# Side chains at the interface of a minibinder and a glutaredoxin domain

The surface covered by this binder was a patch of loops and adjoining helices on a glutaredoxin domain-containing protein. It presented a tryptophan, a leucine and an isoleucine among acidic and basic side chains. All structures and outcomes described here were computed, and none was measured.

Target sequence: METQPIKVYGTSWCGDCRRAKAVFAGLQVPYRWIDIDQNPQAAAFVKQVNRSLRRVPTIIFPDGTILVEPESDTLCAKLDKFQTQRD

Starting binder, 70 residues: SPSPADEAFLERSFDQLQAIARSEDVAAFRTVKAENERIIASGVIKSEAIKAEMRSGLREFERHIRENFQ

Backbone model:
């Protein structure tokens, strides 16, 4: 029952991040927003995941899946699967 | 794949935009944009992918300013 939230790392000025948030909101899937502008440890983690580049959004699922700058359709498909597996 | 030197230009550009975002000193963006465009135009960056990413970051930040501060 204690599953970790889906984590979305990004910045407020990133258009892809805004689009990803809209997908989460549209499917009513909860997530934790992590602003790498305000969190140096989070920025470092994103760089580690992305070969030393701050590619955003970087989305971490409880199952260990990592999506980096996903297309909205790819994100929708992943979230649909996540929702059905929770139920 | 891009050289470490080319990647450093992209990371520096991100640092500059992040600093503006943190400080909300949007007036600084004109200077940062002009500098980054000059560097891209100079030919010092060899990777087309890195140059494209830098341009995209500038465009996204400019849109962010328009939507939130103009």
């Amino acid at each position: 029952m204690e599953t970790q939230p889906i984590k979305v790392y990004g910045t407020s000025w990133c258009g892809d991040c805004r689009r990803a948030k809209a997908v989460f909101a549209g499917l009513q899937v909860p997530y934790r927003w992590i602003d790498i502008d305000q969190n140096p440890q989070a920025a470092a983690f994103v760089k580690q995941v992305n070969r030393s580049l701050r590619r955003v959004p970087t989305i971490i699922f409880p199952d260990g899946t990592i999506l980096v700058e996903p297309e909205s359709d790819t994100l929708c498909a992943k979230l649909d699967k996540f929702q059905t597996q929770r139920d | 794949s891009p050289s470490p030197a080319d990647e450093a230009f992209l990371e520096r550009s991100f640092d500059q935009l992040q600093a503006i975002a943190r400080s909300e000193d949007v007036a600084a963006f004109r200077t940062v944009k002009a500098e980054n465009e000059r560097i891209i135009a100079s030919g010092v960056i060899k990777s087309e992918a890195i140059k494209a990413e830098m341009r995209s970051g500038l465009r996204e930040f400019e849109r962010h300013i328009r939507e939130n501060f103009q």

The binder's first helix lay against the target's Leu53, Arg54, Ile36 and Asp37, while its third helix ran past the target's Ser12, Gly15 and Arg18. Both helices touched the target's Trp13. Each variant was made from the incumbent, the best design so far, and its mutations were carried forward only if it took that place.

## The edges and middle of the interface

The predicted result of phenylalanine in place of Arg22, with arginine in place of His64, was a large loss. Arg22 had rested against the target's Asp37, and His64 against its Ser12 and Trp13. The variant could not be placed reliably on the target, and neither mutation could be blamed alone.

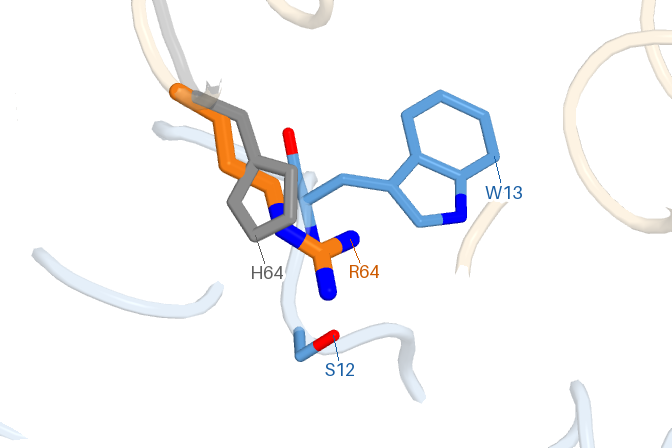
Arginine (orange) in place of His64 (gray), overlaid on the earlier pose, with target Ser12 and Trp13 (blue). Each close-up shows one of several predicted models, with close polar atoms joined by dashes; a bond that most other predictions lack is treated as absent in the text.

Given valine in place of Glu11, the model expected diminished binding. This first-helix glutamate had formed salt bridges with the target's Lys47 and Arg54 and hydrogen-bonded to the latter's backbone. No dependable pose emerged with valine, plausibly because it cannot pair with either charge.

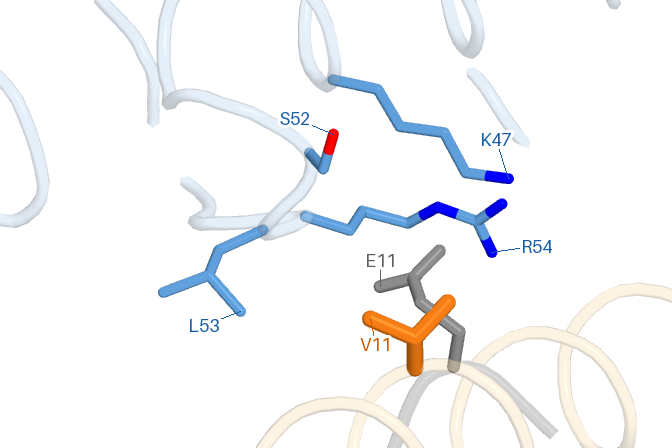
Valine in place of Glu11, with target Lys47, Leu53 and Arg54.

Against the incumbent, asparagine in place of Gln18 with leucine in place of His64 was predicted to be far weaker. Gln18 had hydrogen-bonded to the target's Asp37, Arg54 and Ile36 backbone, while His64 had lain against its Trp13. The binding mode became uncertain, leaving the two effects unresolved.

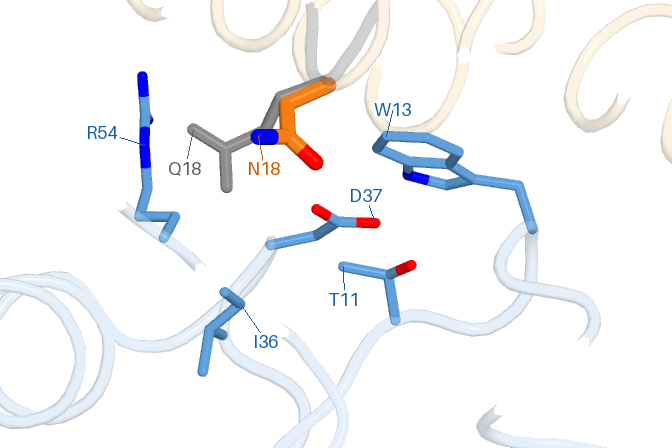
Asparagine in place of Gln18, overlaid on the earlier pose, with target Ile36, Asp37 and Arg54.

For tyrosines in place of Phe14 and Asp15, the prediction was a large loss. Phe14 had nestled among the target's Trp13, Ile36 and Arg54, and Asp15 had paired with that arginine. No convincing complex formed in the model; the added hydroxyl, the lost charge or crowding could have been responsible.

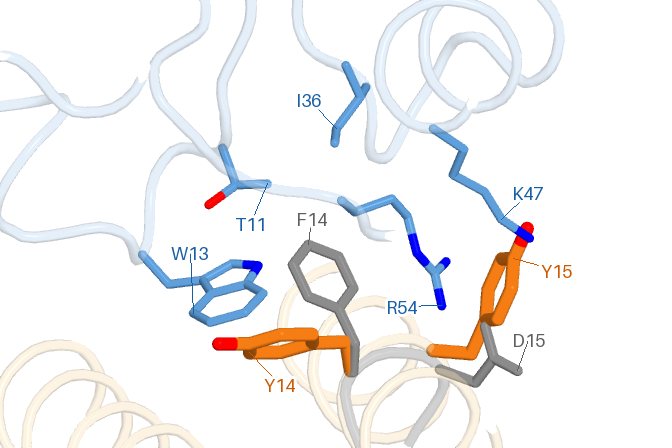
Tyrosines in place of Phe14 and Asp15, overlaid on the earlier pose, with target Trp13, Ile36 and Arg54.

With glutamate in place of Asp15 and tyrosine in place of Glu60, binding was expected to fall sharply. Asp15 had bridged to the target's Arg54, and Glu60 had hydrogen-bonded to its Gly15 backbone. Without a trustworthy pose, the longer acid and the bulky ring could not be judged separately.

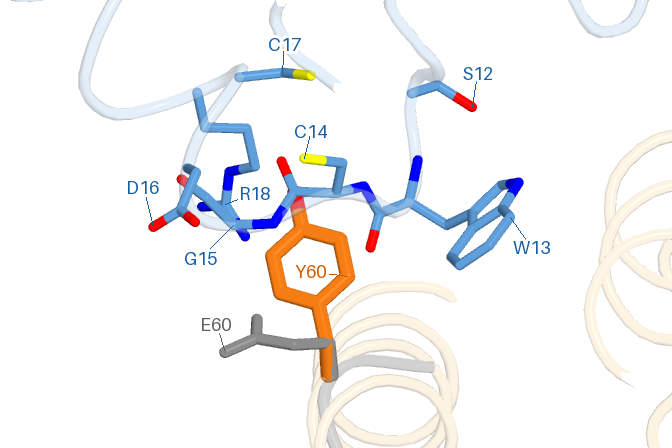
Tyrosine in place of Glu60, overlaid on the earlier pose, with target Trp13, Cys14 and Gly15.

## The target's charged side chains

Lysine in place of Ser56 was modelled as stronger than the incumbent and was carried forward. The serine, on the third helix, had made no lasting contact, whereas lysine reached the target's Asp16. That salt bridge probably helped, although other pairings shifted too: the binder's Glu60 gained one with the target's Arg19, and the binder's Glu53 lost one with the target's Arg55.

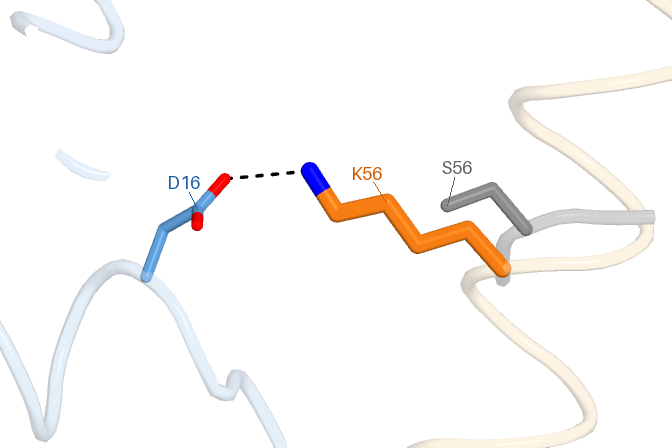
Lysine in place of Ser56, with target Asp16.

The computed verdict on glutamine in place of Arg22 was essentially no change, so arginine stayed. Both residues hydrogen-bonded to the backbone of the target's Asp37, suggesting that this contact did not require a positive charge.

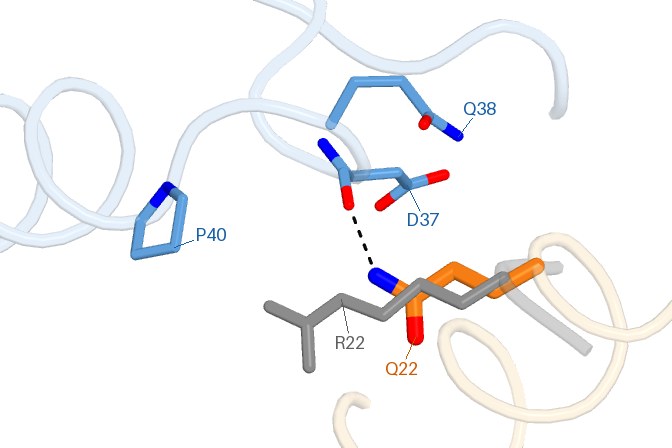
Glutamine in place of Arg22, with target Asp37 and Gln38.

Given aspartate in place of Glu11, the model expected improved binding, and this variant became the incumbent. In the preceding design, glutamate had touched the target's Leu53 and formed a salt bridge only with its Arg54. Aspartate gave up the leucine contact but engaged both Lys47 and Arg54 on the target. The shorter acid apparently held its charge in a better position between them.

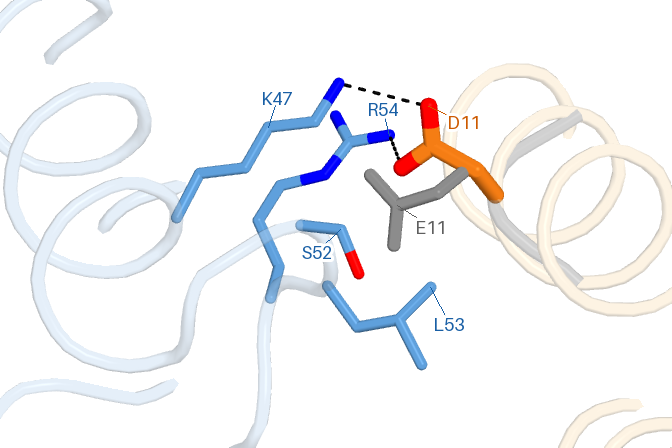
Aspartate in place of Glu11, with target Lys47, Leu53 and Arg54.

## Around the target's Trp13

Phenylalanine in place of Gly57, with tyrosine in place of His64, was predicted to be weaker than the incumbent. Phenylalanine leaned on the target's Trp13, which glycine had only grazed, and tyrosine kept the histidine's partners. The binder's Lys56 gained a salt bridge to the target's Glu69. On the first helix, however, Gln18 lost its bond to the target's Arg54, and Arg22 its packing against the target's Asp37. Extra bulk on one helix may have unsettled the other.

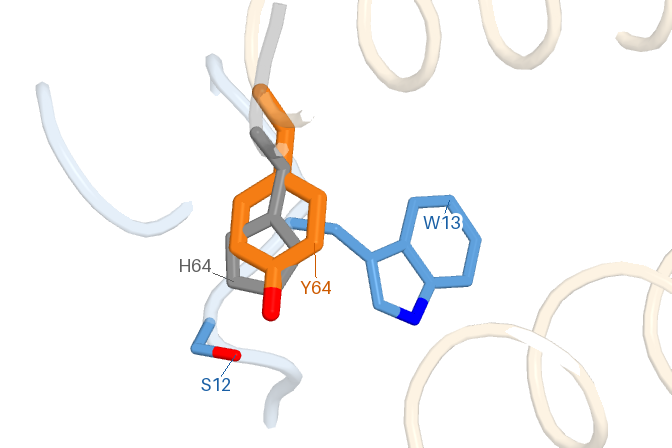
Tyrosine in place of His64, with target Ser12 and Trp13.

The prediction for glutamate in place of Phe14 was a loss. Glutamate formed a salt bridge with the target's Arg54 but gave up the ring's contacts with its Thr11, Trp13 and Ile36. The binder's Glu7 and Leu10 also left the target's Leu53, and the binder's Gln18 lost its bond to the target's Asp37. A new charge pair seemed a poor trade for aromatic packing.

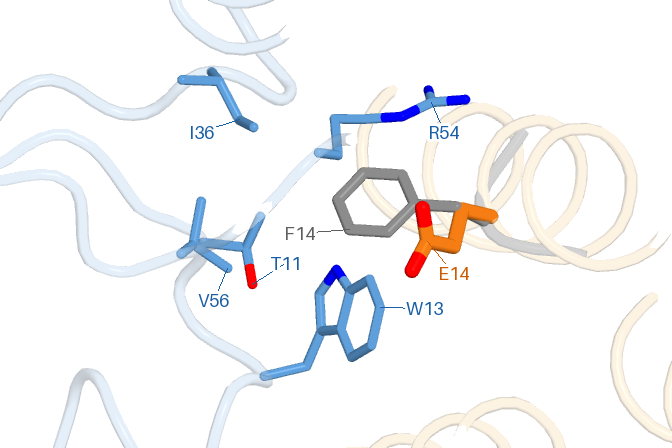
Glutamate in place of Phe14, with target Thr11, Trp13, Ile36 and Arg54.

With arginine in place of His64 as the only mutation, expected binding was greatly diminished. Histidine had fitted against the target's Ser12 and Trp13, while the variant found no settled pose. This site may prefer a compact ring to a long, charged chain, which could also account for the earlier loss involving this mutation.

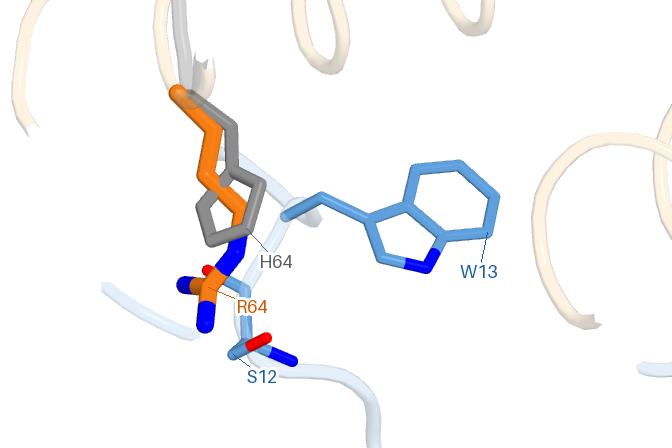
Arginine in place of His64, overlaid on the earlier pose, with target Ser12 and Trp13.

## The target's Leu53 loop and Gly15 backbone

Compared with the incumbent, proline in place of Leu10 was modelled as weaker. Leucine had covered the target's Leu53, but the variant sat in a different pose, with proline against the target's Arg18. Proline lacks a backbone amide hydrogen and may have distorted the first helix.

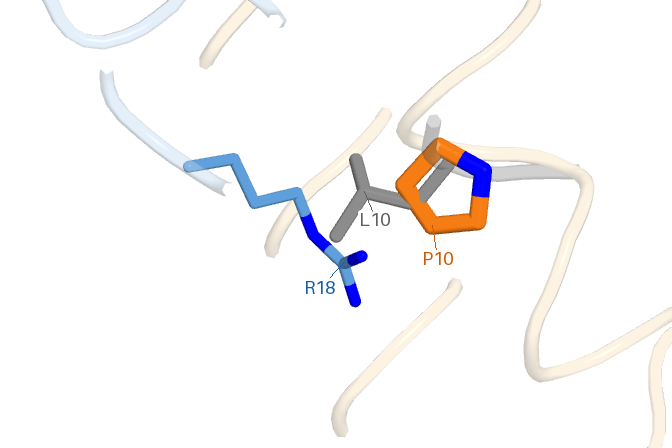
Proline in place of Leu10, with the old binder overlaid on the new pose beside target Arg18.

The computed outcome for serine in place of Glu7 was a loss. Glutamate had hydrogen-bonded to the target's Ser52 and lain along its Leu53. Serine merely brushed that leucine and was probably too short to do either job.

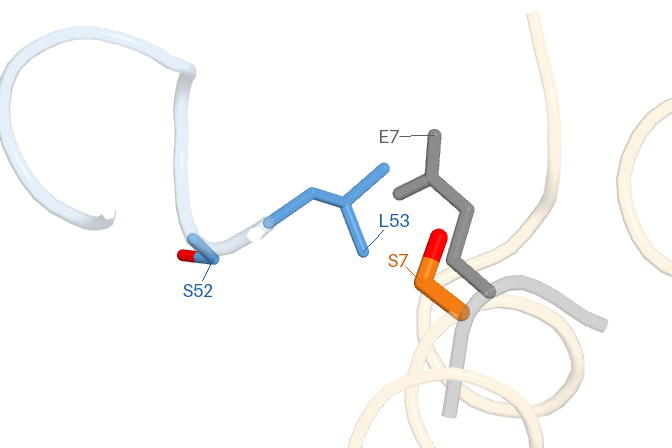
Serine in place of Glu7, with target Ser52 and Leu53.

Given arginine in place of Leu10 and isoleucine in place of Glu60, the model expected much poorer binding and offered no reliable pose. One mutation put a charge where leucine had met the target's Leu53, and the other removed the acid that bonded to its Gly15 backbone. Either could have been costly.

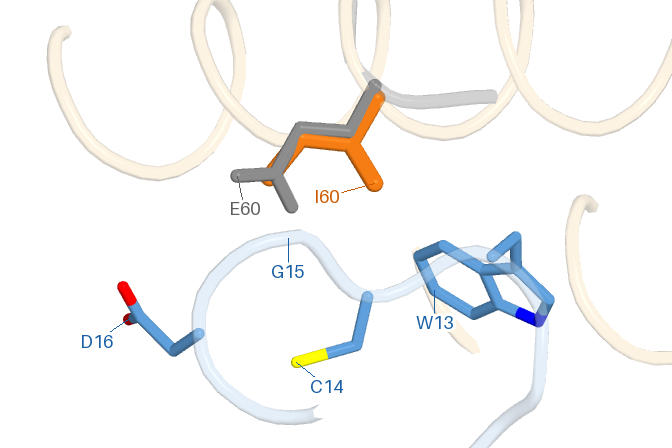
Isoleucine in place of Glu60, overlaid on the earlier pose, with target Gly15 and Asp16.

Aspartate in place of Glu60 was predicted to be stronger than the incumbent and was retained. Glutamate had reached the target's Gly15 backbone but sat near the like charge of its Asp16. Aspartate kept the hydrogen bond without that close approach and tucked against the target's Trp13 and Cys14. Backbone amides at the start of a helix often welcome a carboxylate, and the shorter acid seemed to exploit this with less repulsion.

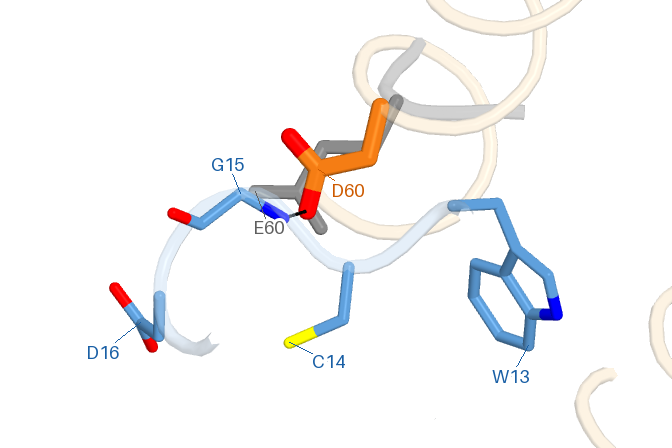
Aspartate in place of Glu60, with target Trp13, Cys14, Gly15 and Asp16.

## Along the target's Ile36, Asp37 and Arg54

For glutamine in place of Asp11 with asparagine in place of Gln18, the prediction was a large loss. Asp11 had paired with the target's Lys47 and Arg54, and Gln18 had bonded to its Ile36, Asp37 and Arg54. The variant's placement was uncertain. Losing the acid was a plausible cause, as with valine earlier, but was not isolated here.

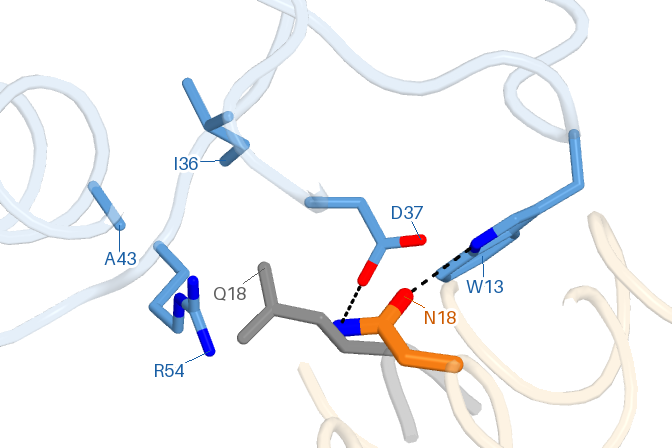
Asparagine in place of Gln18, with target Ile36, Asp37 and Arg54.

With tyrosines in place of Phe14 and Phe61, binding was expected to drop steeply. Both rings still touched the target's Trp13, but Tyr14 lacked the old contacts with its Thr11 and Ile36, and the binder's Leu10 came off the target's Leu53. A hydroxyl may fit poorly at position 14, although tyrosine was never tried there alone.

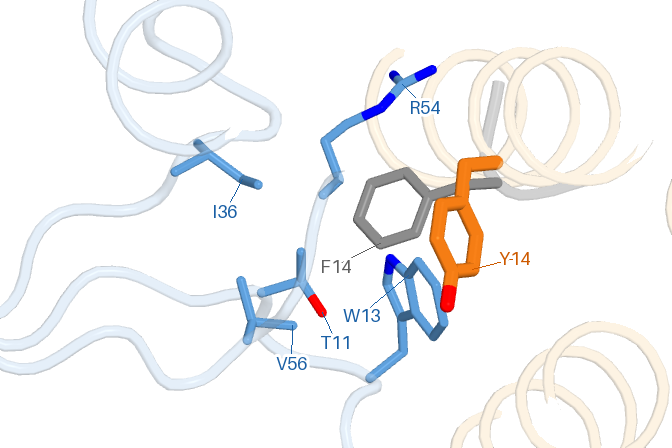
Tyrosine in place of Phe14, with target Thr11, Trp13, Ile36 and Arg54.

Serine in place of Gln18, with arginine in place of Lys33, was modelled as stronger than the incumbent, and both were kept. Serine preserved the hydrogen bond to the target's Asp37 but dropped those to its Ile36 and Arg54. Position 33, on the binder's second helix, had no persistent target contact before or after. The contacts did not explain the gain, and neither mutation could take sole credit.

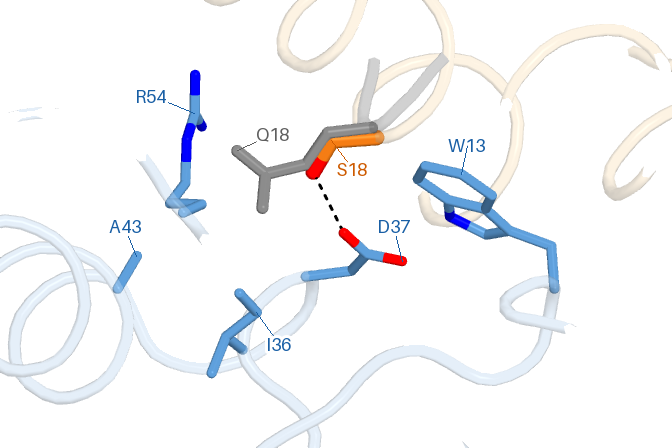
Serine in place of Gln18, with target Ile36, Asp37 and Arg54.

The computed result of methionine in place of Asp11, with leucine in place of Ala21, was a large loss. Methionine removed the charge facing the target's Lys47 and Arg54, while leucine added bulk where alanine had skimmed its Trp13, Asp37 and Gln38. No clear pose remained to help distinguish these effects.

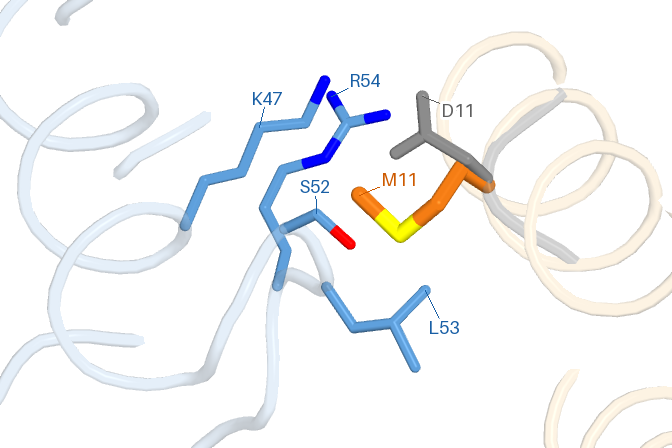
Methionine in place of Asp11, overlaid on the earlier pose, with target Lys47 and Arg54.

## The whole interface

The best design carried Asp11, Ser18, Arg33, Lys56 and Asp60. It was predicted to bind far better than the starting design, with a confidently modelled interface.

Final sequence: SPSPADEAFLDRSFDQLSAIARSEDVAAFRTVRAENERIIASGVIKSEAIKAEMRKGLRDFERHIRENFQ

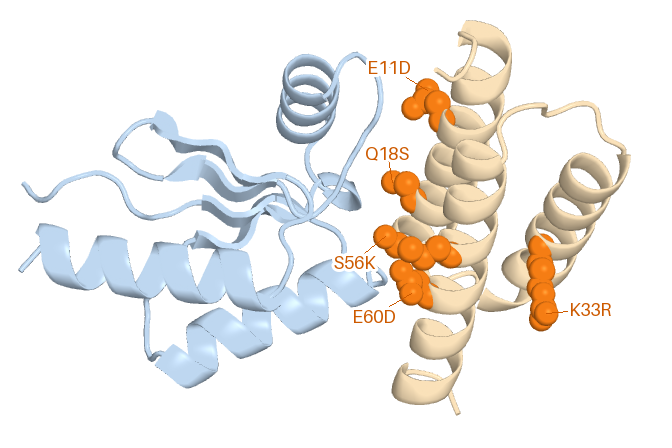
The final complex, with the target pale blue, the binder pale orange and side chains that differ from the start as orange spheres.

The predictions favored a binder that surrounded the target's Trp13 with Phe14, Leu17, Phe61 and His64, and covered the target's Leu53 with Glu7 and Leu10. Of these, positions 7, 10, 14 and 64 had support from single mutations. Around that packing, they favored well-placed charges: a short acid at 11 for the target's Lys47 and Arg54, lysine at 56 for its Asp16, and a short acid at 60 for its Gly15 backbone. Polar residues at binder positions 18 and 22 suited the target's Asp37, with arginine and glutamine about equal at 22.

The predictions disfavored removing the binder's acid at 11, shortening Glu7 to serine, and placing proline at 10, glutamate at 14 or arginine at 64. Variants that introduced phenylalanine or tyrosine also fared poorly, though each carried two mutations, so that warning was less certain.